# A minibinder against a DUF874 family protein

The starting design is a helical minibinder of 87 residues with no reliably predicted position on its target, a DUF874 family protein from Helicobacter pylori. The target sequence shown may cover just one domain. All structures and effects on binding here are computed with a model rather than measured.

Target sequence: MDKQIELEQEKKEAENARDRANRSGIELEQEKQKTSNIETNNQIKVEQEQQKTIKEQKDLVKEQKDLVKEQKDLVKEQKDLVKEQKDLVKKAEQNCQENHSQFFIKKLGIKGGIAIEIEAECKTPK

Starting binder sequence: SKEEKKAAKEILKELRKLNQKILELIAEKIAKSPKSASKILDAGLDAYMEALDKFADLITKGADAEAAEKLADEILEKADEAIDKAS

Predicted complex (target, then binder):
């Protein structure tokens, strides 16, 4: 009779110990899920910050590229102006020669740091 | 980038120096050979337009100032030869 009562108490204590172990296992799994969620959220935040940084770098590169293109276009416009000046000088020479006159370049220089100044004269021979 | 913006400004500085040297070379040769002035000007302005064209390409490529200086020396030498031949 005493032996049987002790056995039943040992069974209850074993069942209580398994229940505590099962609750501890559930709590551990819940903490693992919380930790995993925190790590996922932190990774998402890091990725969002990286994308923002990449976009800012792309915007800066685009702004620099636009500035370089502007400088290139200014140089091309200067080339077109020089071509127009050359064509005008050639036409003036042709007209001068058709009038049996001598063509002279009086002045050649840079005006305003970038523009070419060309002054020409057509003189009748003596 | 900041380096590209600085490089473009240095390329333009080299271009302005080259253009001034080409014009000085044209003016000098015209003064020595006035009867060849039209041919000298034609050859010299062709070199001037080539300088503008090639330096626009350098700006697009993002070249550095050392590349611009080397190209300027090459263009000036070629311009001198063309202007001398026109004289």
């Amino acid at each position: 009779m005493d032996k049987q009562i002790e056995l039943e108490q040992e069974k209850k204590e074993a069942e209580n110990a398994r229940d505590r172990a099962n609750r501890s296992g559930i709590e551990l799994e819940q903490e693992k899920q919380k930790t995993s969620n925190i790590e996922t959220n932190n990774q998402i935040k890091v990725e969002q910050e990286q994308q923002k940084t990449i976009k800012e770098q792309k915007d800066l590169v685009k702004e620099q590229k636009d500035l370089v293109k502007e400088q290139k276009d200014l140089v091309k416009e200067q080339k077109d102006l020089v071509k127009e000046q050359k064509d005008l000088v050639k036409k003036a020479e042709q007209n001068c020669q058709e009038n049996h006159s001598q063509f002279f370049i009086k002045k050649l220089g840079i005006k305003g740091g970038i523009a070419i100044e060309i002054e020409a004269e057509c003189k009748t021979p003596k | 980038s900041k380096e590209e913006k600085k490089a473009a400004k240095e390329i333009l500085k080299e271009l302005r120096k080259l253009n001034q040297k080409i014009l000085e070379l044209i003016a000098e040769k015209i003064a020595k050979s006035p009867k060849s002035a039209s041919k000298i000007l034609d050859a010299g302005l062709d070199a001037y337009m080539e300088a503008l064209d090639k330096f626009a390409d350098l700006i697009t490529k993002g070249a550095d100032a050392e590349a611009a200086e080397k190209l300027a020396d090459e263009i000036l030498e070629k311009a001198d030869e063309a202007i001398d031949k026109a004289s």

Every mutation is in the binder. Each variant is made from the baseline, the best design so far, and compared with it.

## The binder's first and second helices

The first variant makes I26K and A27I in helix 1, where neither original residue has an assignable contact. Predicted affinity is lower, and the starting design remains the baseline. The binder still cannot be placed with confidence, so contacts offer no explanation.

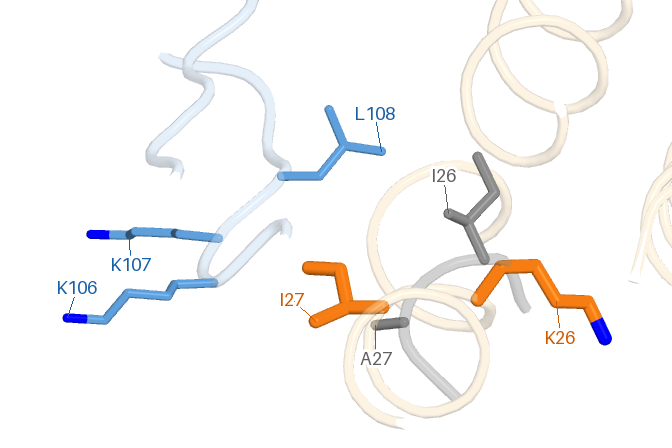
I26K and A27I near target K106, K107 and L108, with old side chains in gray, new ones in orange and target residues in blue. Dashes in these pictures mark polar contacts in a single prediction; the discussion ignores those that don't recur across predictions.

Next come A8S in helix 1 and S38R in helix 2, again replacing residues without defined partners. Predicted affinity is far higher, and both mutations enter the baseline. The binder now has a defined position: its S8 hydrogen-bonds to target Q71, while its R38 rests against target K90, E93 and F103 and forms a salt bridge with E93. Two widely spaced polar contacts may help orient the binder, though their contributions cannot be separated.

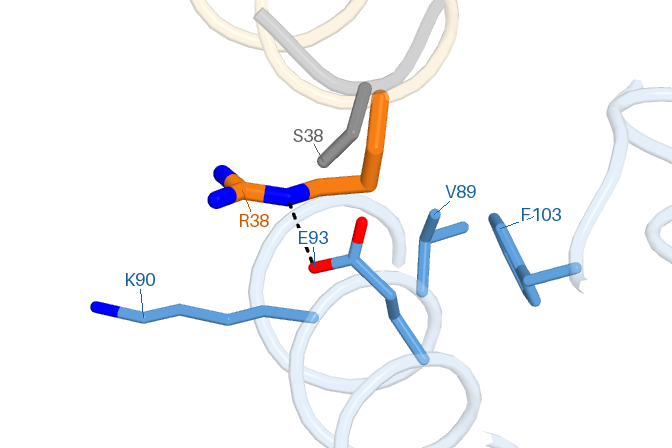
S38R with target V89, K90, E93 and F103.

N19R replaces a helix 1 residue that hydrogen-bonds to the backbone of target G113, and D42Q replaces a helix 2 residue that pairs with target K86. The result is a much lower predicted affinity, so neither is kept. The binder's placement becomes uncertain. Glutamine cannot preserve the salt bridge, and arginine may fit poorly beside the target loop; either could be responsible.

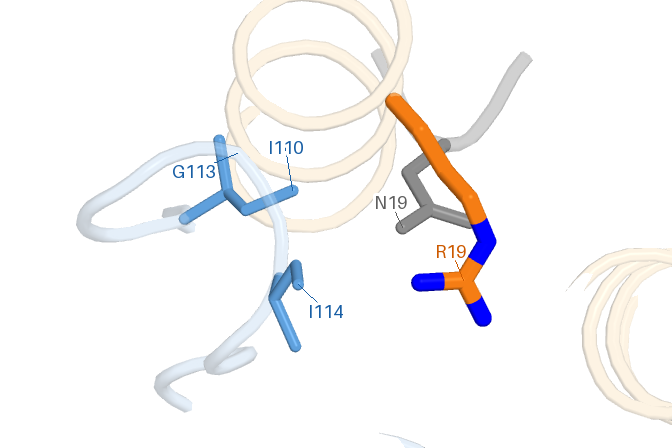
N19R, laid onto the baseline's pose, with target I110, G113 and I114.

L41I and L45I alter two leucines a turn apart on helix 2. Binder L41 touches target V89, I105 and I118, and binder L45 touches target V82, K86, I116 and I118. Predicted affinity comes out far lower, with no dependable pose, and the leucines stay. Isoleucine is similarly hydrophobic but branches closer to the backbone, so shape probably matters where the target's helix meets its strands.

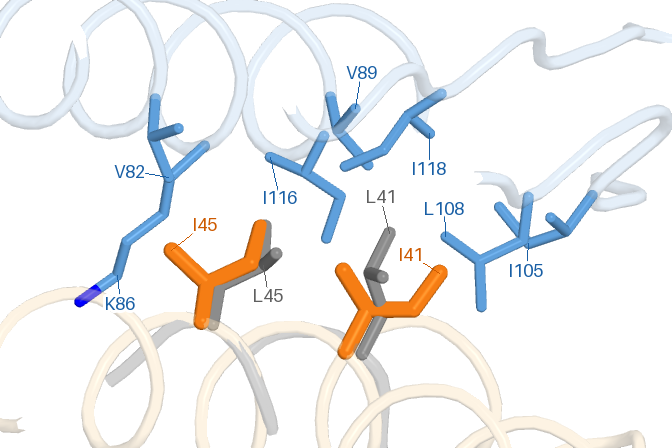
L41I and L45I with target V82, K86, V89, I105, I116 and I118.

In helix 1, E4P changes a residue that grazes target Q64, while L23V shortens one lying against target L108, G109, I110 and I116. This variant has higher predicted affinity and becomes the baseline. Binder P4 sits more fully against target Q64, and binder V23 keeps the leucine's partners. Proline is often tolerated near the start of a helix, and valine seems sufficient for this hydrophobic patch, but either mutation could account for the gain.

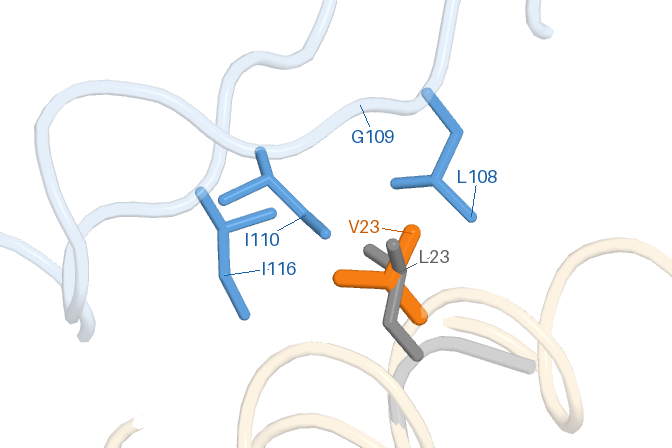
L23V with target L108, G109, I110 and I116.

## The target's lysine-rich helix and neighboring strands

R38A removes the arginine paired with target E93, and M49I changes a helix 2 residue touching target K79, V82 and K83. Predicted affinity is about the same, and the baseline is retained. Binder A38 still meets target E93 and F103, and binder I49 keeps the methionine's partners. The salt bridge at position 38 thus appears dispensable, unless M49I offsets its loss.

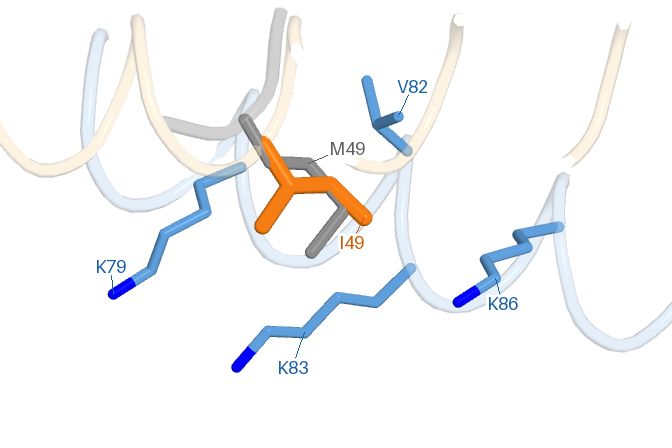
M49I with target K79, V82, K83 and K86.

M49E puts a charge at that same site, alongside L15F, whose original helix 1 leucine contacts target V75 and I114. The pair gives lower predicted affinity and is set aside. Binder E49 gains a salt bridge with target K86 but leaves K79 and K83, while binder D42 loses its own bridge to that lysine. Binder F15 retains only target I114. Lost packing may outweigh the new polar contacts, including one between binder K5 and target E63.

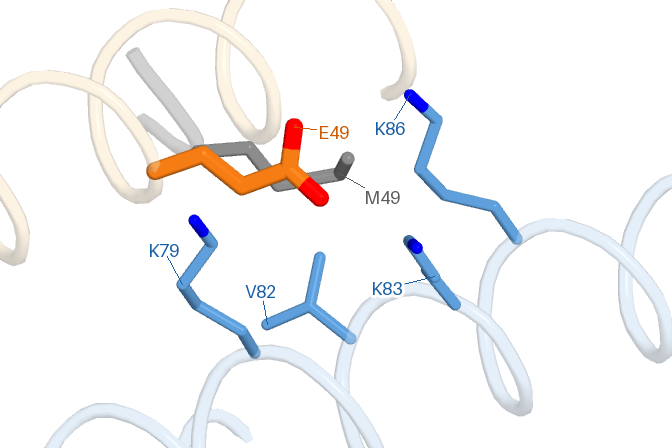
M49E with target K79, V82, K83 and K86.

Two histidines enter helix 1 with L12H, where leucine touches target Q71, and V23H, where valine covers the patch around target I110. Predicted affinity is much lower, and neither carries forward. Binder H12 keeps its partner, whereas binder H23 loses target I116. A polar ring may be a poor match for that largely nonpolar patch.

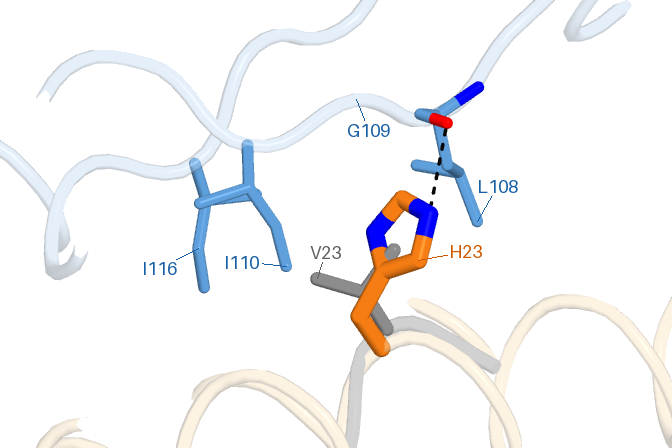
V23H with target L108, G109, I110 and I116.

L52Y and A56D lie farther along helix 2, where binder L52 meets target V75, Q78 and K79, and binder A56 meets target V75 and K76. With these mutations predicted affinity is far lower, and the baseline stands. No reliable pose emerges. Burying an aspartate against target V75 could be costly, although the tyrosine may also contribute.

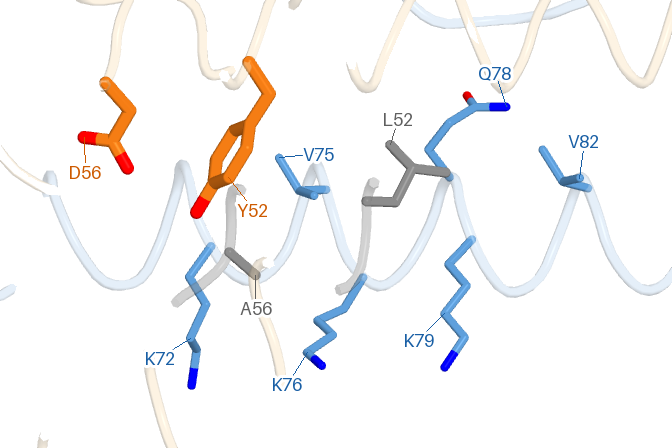
L52Y and A56D, laid onto the baseline's pose, with target V75, K76, Q78 and K79.

A56S changes the same alanine, together with D42Y at the aspartate paired with target K86. Predicted affinity is lower, so both are dropped. Binder Y42 spreads across target K86, V89 and K90 and hydrogen-bonds to E93, while binder S56 only brushes target K72 and V75. The ring's broader contact may not repay the lost salt bridge and the looser packing at position 56.

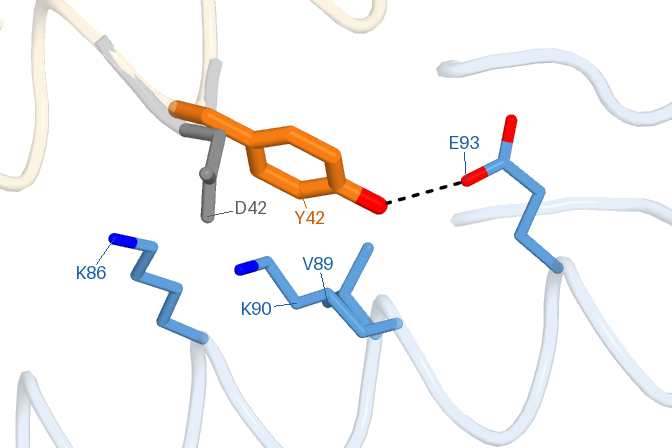
D42Y with target K86, V89, K90 and E93.

R38H and D53L both replace charged residues on helix 2: binder R38 pairs with target E93, and binder D53 with target K76 and K79. Much lower predicted affinity follows, and the variant, which cannot be placed reliably, is discarded. Since alanine is tolerated at position 38 in an earlier variant, suspicion falls on the loss of D53, though histidine could have a cost of its own.

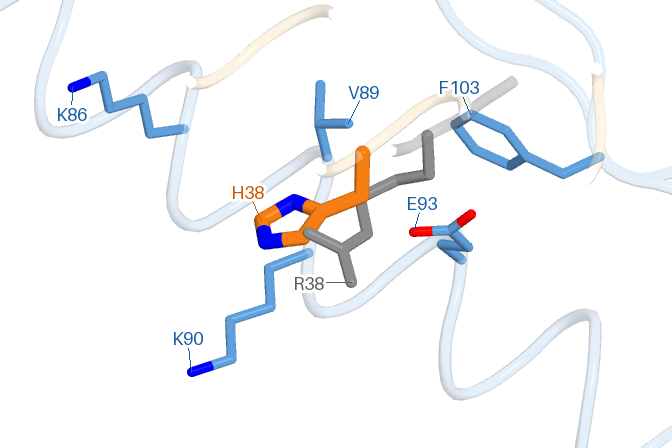
R38H with target K86, V89, K90, E93 and F103.

L12K replaces the leucine beside target Q71, and A56W enlarges the alanine beside target V75 and K76. Predicted affinity is essentially unchanged, leaving the baseline in place. Binder K12 still touches target Q71, and binder W56 lies across target Q71, K72 and V75. Contacts elsewhere are both gained and lost. There seems to be room for a large ring here, without a net benefit in this pairing.

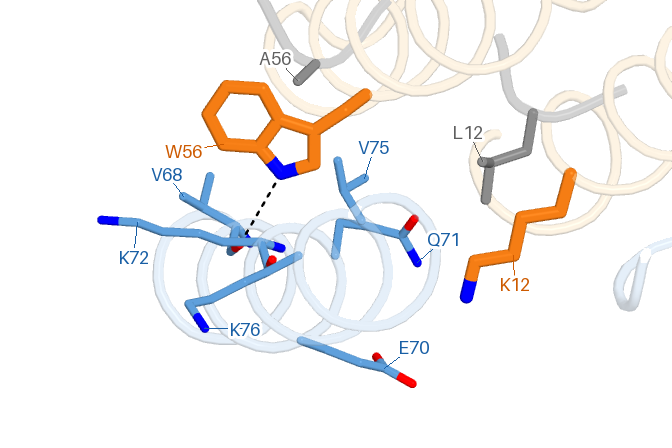
A56W and L12K with target V68, Q71, K72, V75 and K76.

## The hydrophobic strands and the helix face alongside

V23F and A27L add bulk to helix 1, where the valine contacts target L108, G109, I110 and I116 and the alanine just reaches L108. Predicted affinity is far lower, and the smaller residues stay. The model no longer settles on a pose; crowding against the target's strands is one plausible cause.

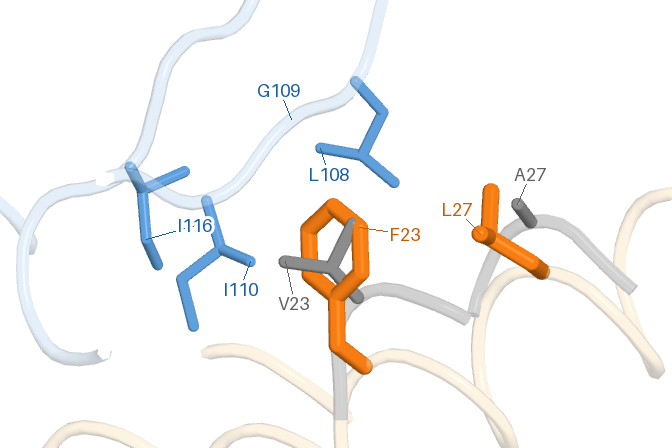
V23F and A27L with target L108, G109, I110 and I116.

The next variant combines N19M and L41M. In the current baseline, binder N19 touches target I110 and I114 and hydrogen-bonds to the backbone of I114 and A115, while binder L41 touches target V89 and I118. Its predicted affinity is lower, and it is not kept. Binder M19 retains only packing against target I114, and binder M41 trades target V89 for I105 and L108. The salt bridge from binder D42 to target K86 also disappears, suggesting a poorer fit along the target helix.

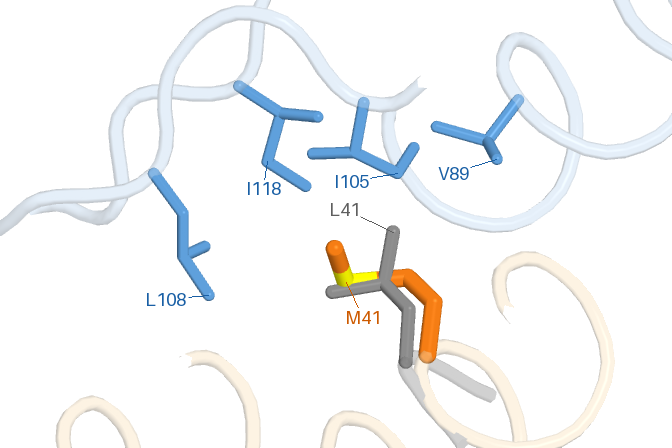
L41M with target V89, I105, L108 and I118.

L12I alters the leucine touching target Q71, and R38E reverses the charge facing target E93. Predicted affinity ends up much lower, so the baseline holds. Binder I12 only skims target V75, and binder E38 sits close to the negatively charged target E93. Repulsion would explain why glutamate fares worse than alanine here, although L12I may share the blame.

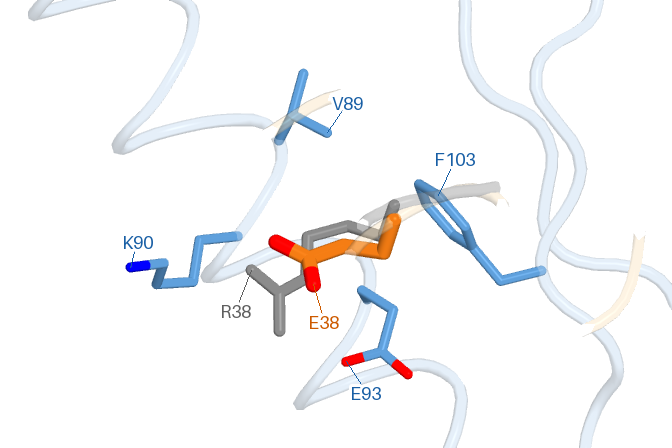
R38E with target V89, K90, E93 and F103.

N19L replaces the asparagine bonded to the target backbone at I114 and A115, and L52W enlarges the leucine against target V75, Q78 and K79. Predicted affinity is higher, and both join the baseline. Binder L19 makes only light contact with target I110 and I114, but binder W52 spans target L74, V75 and Q78 on the helix and I114 on a strand. This bridging ring may more than repay the lost hydrogen bonds, though neither mutation is tested alone.

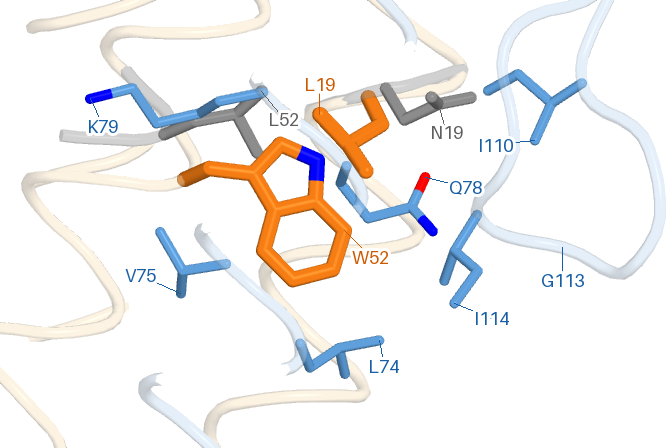
L52W and N19L with target L74, V75, Q78, I110 and I114.

V23L restores leucine where valine now touches target L108 and I110, and M49D replaces the methionine against target K79, V82 and K83. The combination has far lower predicted affinity and is not adopted. Binder L23 adds a contact with target G109, while binder D49 keeps only target V82. Because an earlier baseline accommodates L23, the short, charged aspartate is the likelier cause, consistent with the M49E variant.

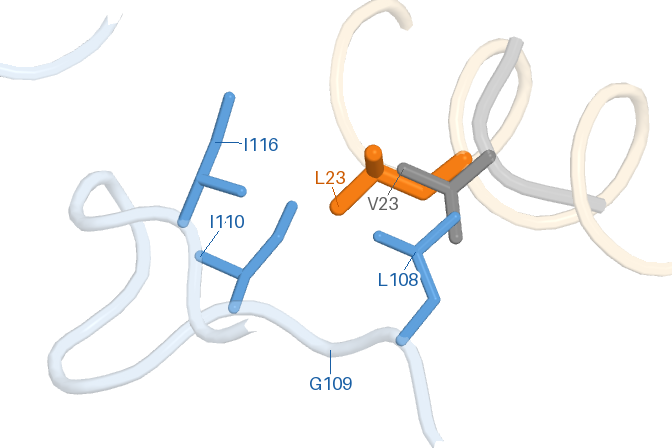
V23L with target L108, G109, I110 and I116.

## The interface as a whole

The best design carries E4P, A8S, N19L, L23V, S38R and L52W. Its interface is confidently modelled, and its predicted affinity is far higher than that of the starting design.

Final binder sequence: SKEPKKASKEILKELRKLLQKIVELIAEKIAKSPKSARKILDAGLDAYMEAWDKFADLITKGADAEAAEKLADEILEKADEAIDKAS

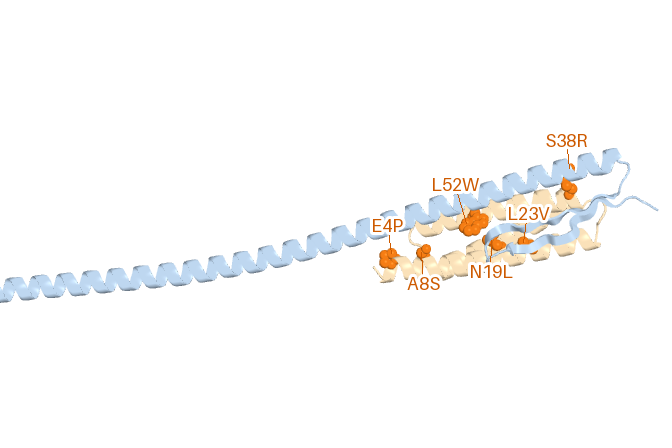
The final complex, with the target in pale blue, the binder in pale orange and side chains that differ from the start as orange spheres.

The predictions favor a hydrophobic face covering the junction of the target's helix and strands. Binder helix 2 supplies most of it: leucines at 41 and 45, a nonpolar methionine or isoleucine at 49, tryptophan at 52, and Y48, which also hydrogen-bonds to the backbone of target I114. From helix 1, the aliphatic V23, I26 and I30 cover the patch formed by target I105, L108 and I110.

Around this core, the favored charges complement the target's. Binder K5 and R38 pair with target E63 and E93, binder D42 and D46 face target K86, and binder D53 pairs with target K79.

Because the mutations come in pairs, advice on single positions remains an inference. The predictions disfavor acidic residues at binder positions 38, 49 and 56, rings at 23, swapping both core leucines for isoleucine, and giving up the aspartates at 42 or 53. Added bulk appears better suited to positions 52 and 56, where a tryptophan can lie along the target helix.